Side-chain replacements in a nanobody against the FGD3 PH domain

The nanobody covered a strand, its flanking loops and a neighbouring helix on the PH domain of FYVE, RhoGEF and PH domain-containing protein 3 (FGD3) from Pongo abelii. All interfaces were predicted and all changes in binding were estimated by a computational model; nothing was measured.

Target sequence: PSLLCGPLRLSESGETWSEVWAAIPMSDPQVLHLQGGSQDGWLPRTIPLPSCKLSVPDPEERLDSGHVWKLQWAKQSWYLSASSAELQQRWLETLSTAAR

Starting nanobody, numbered sequentially along the chain: AVQLQASGGGFVQPGGSLRLSCAASGFTFSLYAMGWFRQAPGKEREFVSAILPFSGTTYYADSVKGRFTISRDNSKNTVYLQMNSLRAEDTATYYCARWIYLNGEDILPEEDVSVWGQGTQVTVSS

Backbone model:
């Protein structure tokens, strides 16, 4: 069972987006699991949230997908996009709590 | 355009009260940490208070704890600072601020402020 899970779009650059399945498991709610499509070797499958910085790009950053936020871990950054503003808020609220 | 507009400053006697307001536009206000800094003449700008999005957790500088209260109203895109029991040392220009990061106490330093409002002057004099 998951605290929150569902489809998101993922990009490292903000220009090329892939569909991923994202999950924060109830058994370990301090991690974010990402499972991509058929493109192997691309994405970390588990991100430790307490070490992350979470932000929302300003409109001037001209990203190709809406309802976006940025997740930074170590030297890596990912943009994540939800299909609606309501899902964006749910993900940001859950992530910001876990990333404390 | 992203804007923060602070208002509510003025002249007040020691022990008095003022309420500052900061109206935001051009971004989704409810997602951001918001707060206040102040700068007195000849001094460095210093943190006063912040309020996180979602949880609504508040932080205060030791010098203002118990006297100042920060709050936000997401329906009005506005953050407030209620300043009670004002002292001469509270005299400063007060600046509204929006932070870039959404999470954690450790990410509220001044260098992570992404948007500043114009100042509003608060003068406490006997």
């Amino acid at each position: 069972p998951s605290l929150l899970c569902g489809p998101l779009r993922l990009s490292e650059s903000g220009e090329t987006w892939s569909e991923v399945w994202a999950a924060i498991p109830m058994s370990d709610p301090q991690v974010l699991h990402l499972q991509g499509g058929s493109q192997d070797g691309w994405l970390p499958r588990t991100i430790p949230l307490p070490s992350c910085k979470l932000s929302v790009p300003d409109p001037e950053e001209r990203l190709d997908s809406g309802h976006v936020w940025k997740l930074q871990w170590a030297k890596q950054s990912w943009y994540l996009s939800a299909s609606s503003a309501e899902l964006q808020q749910r993900w940001l609220e859950t992530l910001s709590t876990a990333a404390r | 355009a992203v804007q923060l507009q602070a208002s509510g400053g003025g002249f007040v006697q020691p022990g008095g009260s003022l309420r500052l307001s900061c109206a935001a536009s051009g971004f989704t206000f409810s997602l951001y940490a918001m707060g206040w800094f102040r700068q007195a003449p000849g001094k460095e700008r210093e943190f006063v208070s912040a309020i996180l999005p979602f949880s609504g957790t508040t932080y205060y500088a030791d010098s203002v704890k118990g006297r100042f209260t920060i709050s936000r109203d997401n329906s009005k895109n506005t953050v407030y600072l209620q300043m009670n029991s004002l002292r001469a040392e509270d005299t400063a220009t007060y600046y509204c601020a929006r932070w870039i990061y959404l999470n954690g106490e450790d990410i509220l330093p001044e260098e992570d402020v992404s948007v500043w409002g114009q100042g509003t002057q608060v003068t406490v004099s006997s």

Each design was made from the parent, the best design up to that point, and replacements were carried forward only where stated.

Design 1. R98K+L102N altered CDR3, where Arg98 formed a salt bridge with target Asp58, and Leu102 paired backbones with target Leu54 while packing against it and Leu92. The pair was predicted to be strongly deleterious. No reliable binding mode emerged; loss of hydrophobic packing and a shorter cation's poorer reach could both have contributed.

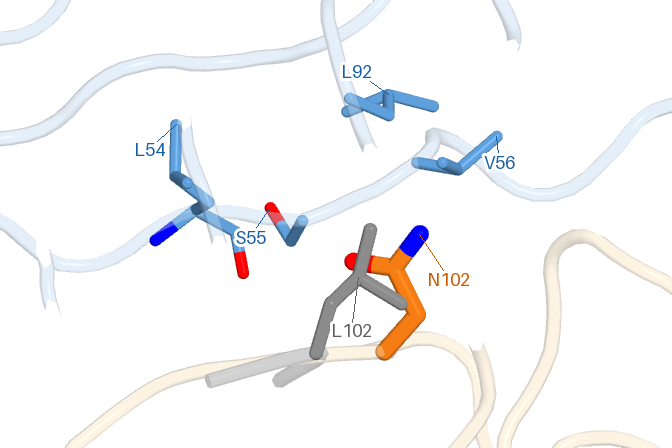
L102N, with the old side chain in gray, the new one in orange, and target Leu54, Ser55, Val56 and Leu92 in blue. Each close-up shows one of several predicted models, with close polar atoms joined by dashes; only those that persist from model to model count as bonds in the text.

Design 2. N103Y replaced a CDR3 asparagine that hydrogen-bonded to the backbone of target Cys52, Leu54 and Ala99 and rested against Ala99. It came out behind in the prediction. The nanobody could not be placed with confidence, perhaps because a bulky ring could not reproduce the compact amide's bonds.

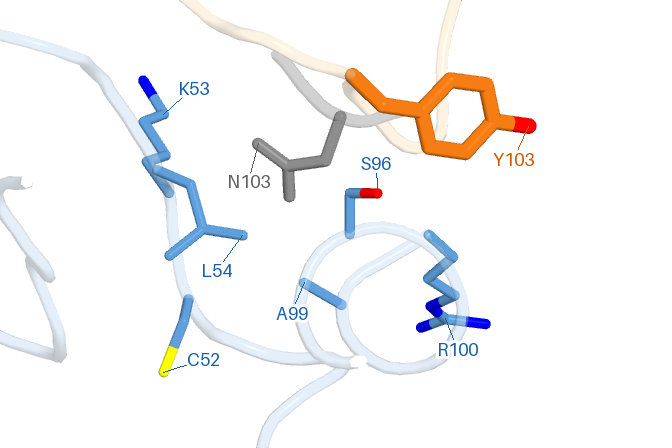
N103Y among target residues including Cys52, Leu54 and Ala99.

Design 3. Y101R changed the CDR3 tyrosine lying against target Lys53 and Ser55, and was predicted to destabilize the complex. Arg101 still touched Lys53, but the proximity of like charges probably carried a cost. Elsewhere, binder Phe27 reached target Pro59, while binder Tyr32 packed against target Val56 and shifted its hydrogen bond to the backbone of Pro57.

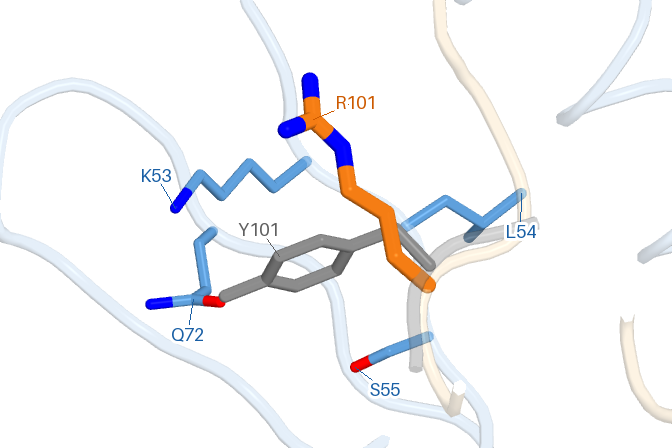
Y101R beside target Lys53, Leu54, Ser55 and Gln72.

Design 4. R98H+N103R exchanged the arginine paired with target Asp58 and the asparagine bonded to the target backbone. The design was inferior by the score. Its pose was uncertain, and neither replacement could be singled out, although each plausibly disrupted a polar anchor.

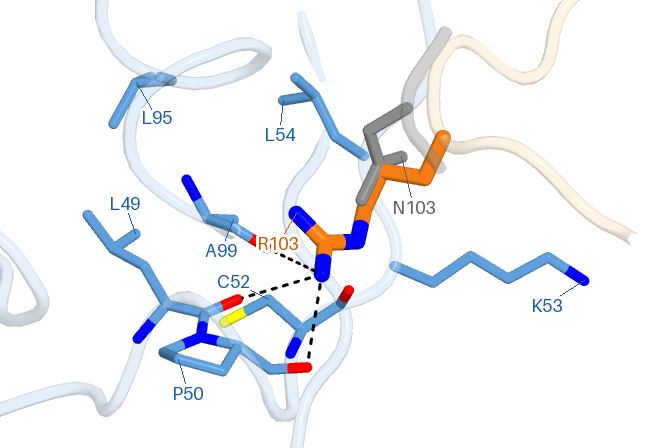
N103R among target residues including Cys52, Lys53, Leu54 and Ala99.

Design 5. F54D placed aspartate in CDR2, where Phe54 lay against Leu92 and Glu93 of the target helix. A weaker binder was expected. The model settled on no dependable arrangement; a carboxylate presumably suited neither the nonpolar leucine nor the acidic glutamate.

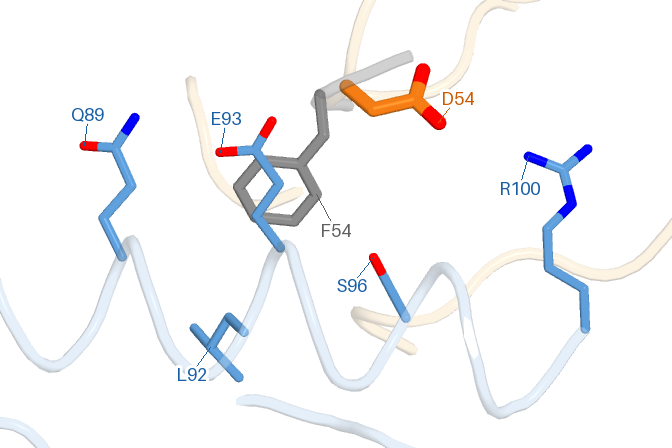
F54D laid onto the parent's pose, near target Gln89, Leu92, Glu93 and Ser96.

Design 6. F54R+L102Y replaced two residues that shared target Leu92, with Phe54 also touching target Glu93 and Leu102 target Leu54. The design fell far behind in the prediction. Its contacts could not be assigned reliably, but added charge and bulk may have disturbed the hydrophobic cluster around Leu92.

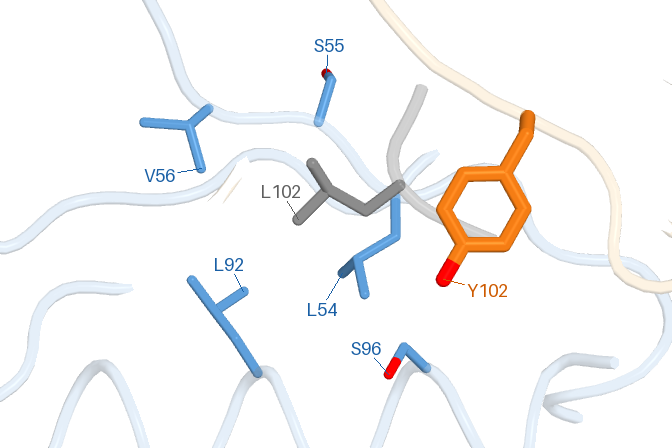
L102Y laid onto the parent's pose, near target Leu54, Val56 and Leu92.

Design 7. L52R changed a CDR2 leucine that only grazed target Arg100. It was predicted to be beneficial and became the parent. Arg52 made no persistent target contact, and binder Tyr32, Phe54 and Arg98 lost their respective interactions with target Val56, Leu92 and Asp58. The contacts did not explain the gain.

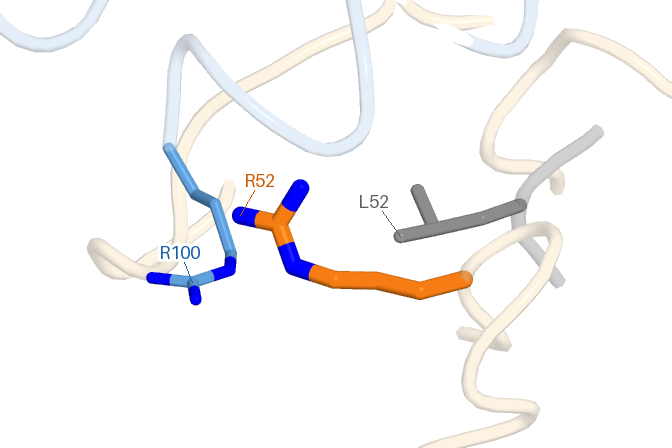
L52R near target Arg100.

Design 8. A33R+I100T altered Ala33 in CDR1, which had no stable target contact, and Ile100 in CDR3, which brushed target Leu54 and Ser55. The design came out ahead in the prediction, and both replacements joined L52R in the parent. Neither position gained contacts, but binder Leu31 packed against target Val56, binder Tyr32 regained its bond to that residue's backbone, and Phe54 returned to target Leu92. The salt bridge to Asp58 was also present. One or both replacements may have helped position the loops.

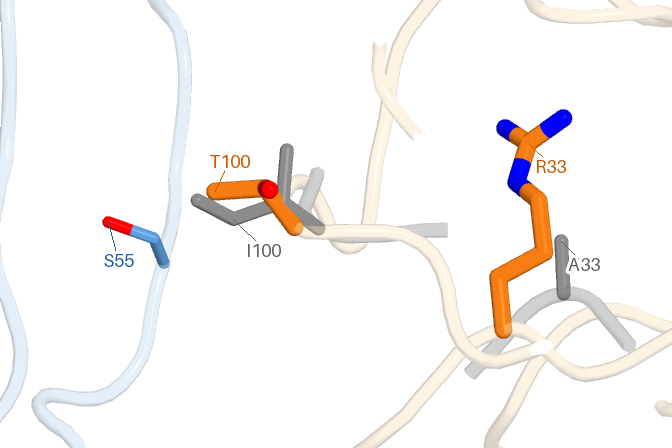
I100T and A33R, shown with target Ser55.

Design 9. N103Y was made in the new parent, where Asn103 bonded to the backbone of target Cys52 and Leu54 and touched Leu54, Ser96 and Ala99. It was predicted to destabilize the complex greatly. Tyr103 contacted all these residues but formed neither hydrogen bond, suggesting that packing could not substitute for satisfying the backbone's polar groups.

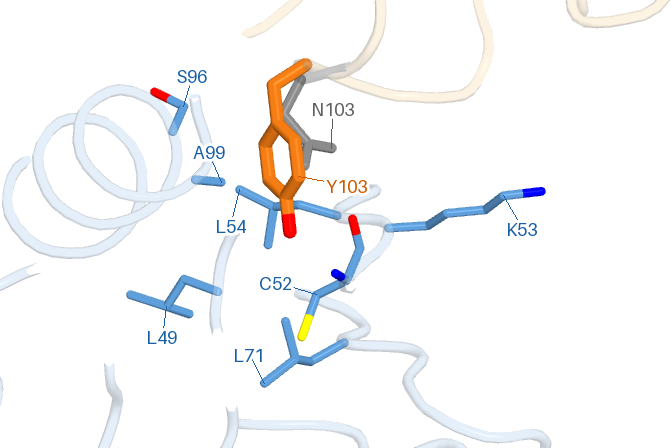
N103Y among target residues including Cys52, Leu54, Ser96 and Ala99.

Design 10. W99F shrank a CDR3 aromatic residue that lacked any consistent target contact. The replacement was predicted to be neutral and was not retained. Phe99 likewise found no partner, which probably explained the tolerance.

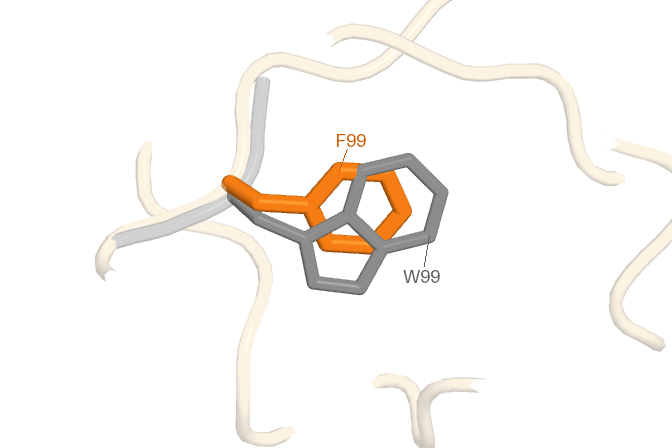
W99F, with no target residue close enough to be drawn.

Design 11. R98H alone replaced the arginine bridging to target Asp58. A much weaker binder was expected. His98 held no lasting target contact, and binder Tyr101 lost its packing with target Ser55. Histidine, shorter and mostly uncharged, was probably unable to sustain the ion pair.

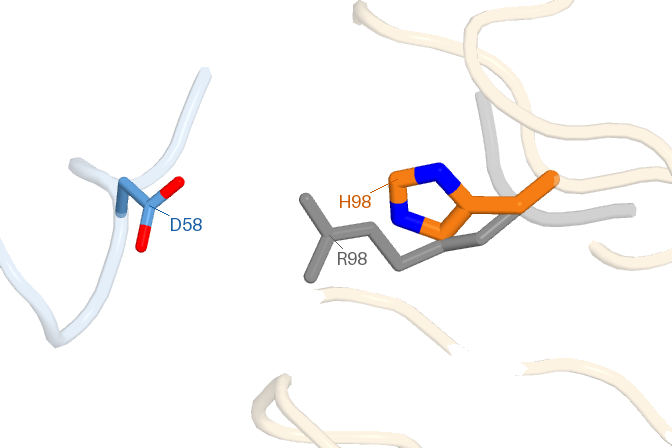
R98H beside target Asp58.

Design 12. G104E added a side chain at a CDR3 glycine that lightly touched target Ala99 and Arg100. By the score, it was inferior to the parent. Glu104 formed a backbone hydrogen bond with target Ser96 and packed against Ser96 and Thr97, while binder Asn103 lost its packing with target Leu54. The new contacts may have come at the expense of a loop shape that glycine allowed.

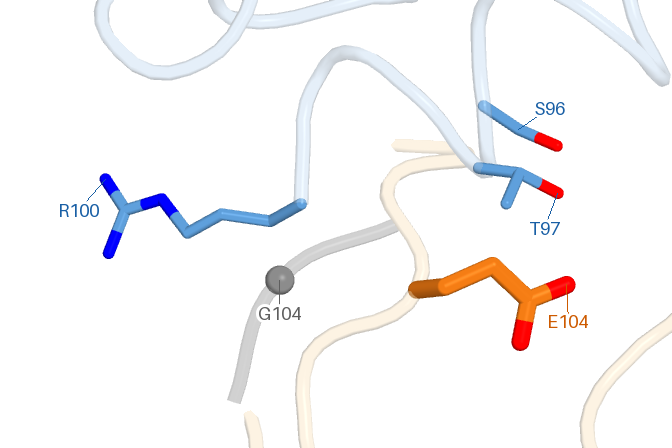
G104E with the parent laid onto the new pose, near target Ser96, Thr97 and Arg100.

Design 13. N103S+G104D changed the asparagine bonded to target Cys52 and Leu54 and the glycine skimming target Ala99 and Arg100. The predicted effect was strongly deleterious. Ser103 kept the hydrogen bonds but packed only against Ala99, and Asp104 had no stable partner. Reduced packing, loss of glycine's flexibility, or both could have been responsible.

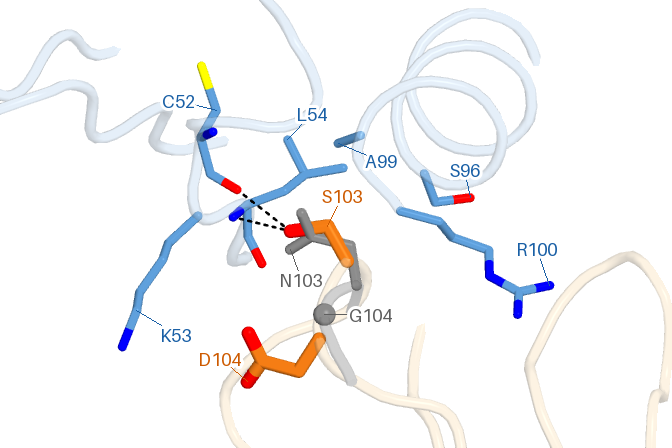
N103S+G104D near target Cys52, Leu54, Ser96, Ala99 and Arg100.

Design 14. F54Y+L102F enlarged Phe54, which touched target Leu92, Glu93 and Ser96, and Leu102, which touched target Leu54, Ser55 and Leu92. The score rated this design far inferior. Tyr54 lost Ser96, whereas Phe102 kept its backbone bond and packing and also reached target Val56 and Ser96. Crowding was a possible cause, but the replacements were not tested separately.

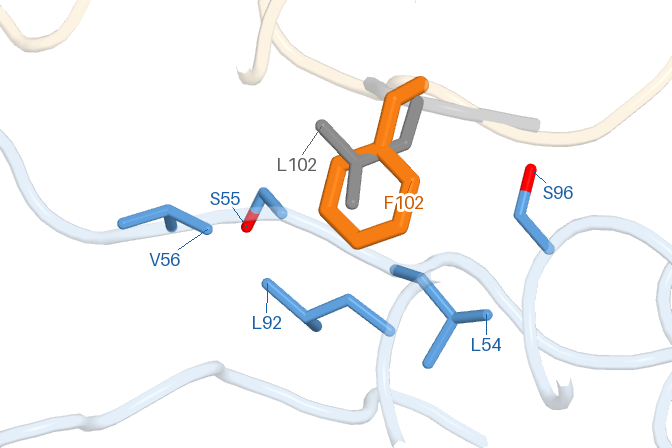
L102F among target Leu54, Ser55, Val56, Leu92 and Ser96.

Design 15. L31H+G104L replaced the CDR1 leucine resting on target Val56 and Leu92 and the glycine near target Ala99 and Arg100. In the prediction it came out far behind. His31 preserved the packing and added a hydrogen bond to target Gln89, while Leu104 merely grazed target Lys53. Loss of glycine may again have mattered, though a polar ring on a nonpolar patch could also have contributed.

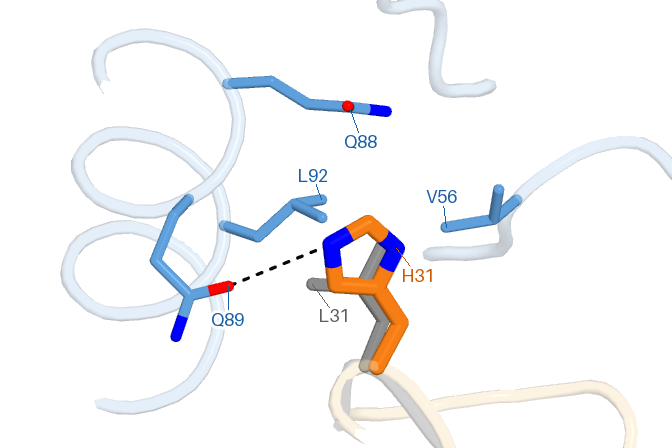
L31H beside target Val56, Gln88, Gln89 and Leu92.

Design 16. F54L substituted leucine for the ring lying across target Leu92, Glu93 and Ser96. It was predicted to destabilize the complex severely. Binder Leu54 retained Leu92 and Glu93 but traded Ser96 for Gln89, suggesting that the flat ring's fit to the helix mattered beyond its hydrophobicity.

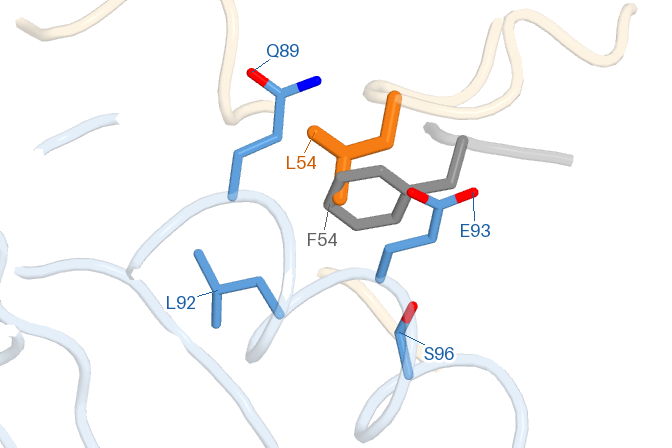
F54L beside target Gln89, Leu92, Glu93 and Ser96.

The best overall was design 8, carrying A33R+L52R+I100T. Its interface was confidently predicted, and it was expected to be a much stronger binder than the starting nanobody.

Final sequence: AVQLQASGGGFVQPGGSLRLSCAASGFTFSLYRMGWFRQAPGKEREFVSAIRPFSGTTYYADSVKGRFTISRDNSKNTVYLQMNSLRAEDTATYYCARWTYLNGEDILPEEDVSVWGQGTQVTVSS

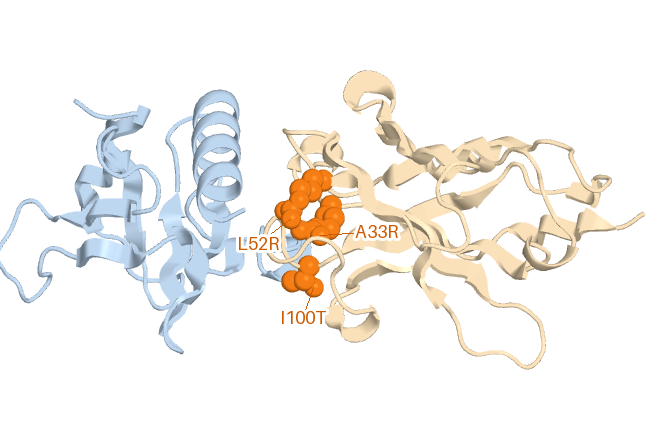
The final complex, with the target in pale blue, the binder in pale orange and the side chains of A33R+L52R+I100T as orange spheres.

The predictions favored a binder that engaged the target strand and helix together. In CDR3, this meant a long cation at 98 for target Asp58, an uncharged aromatic at 101 beside target Lys53, leucine at 102 against target Leu54 and Leu92, asparagine at 103 for both backbone bonding and packing, and glycine at 104. Binder Phe54 covered the helix, while Leu31 and Tyr32 engaged target Val56. The preferences at 31 and 102 rested on paired replacements, and 32 was never varied. Gains came from positions with little direct contact. The predictions argued against a cation near Lys53, an acidic or smaller side chain at binder position 54, and adding contacts at the expense of the existing fit.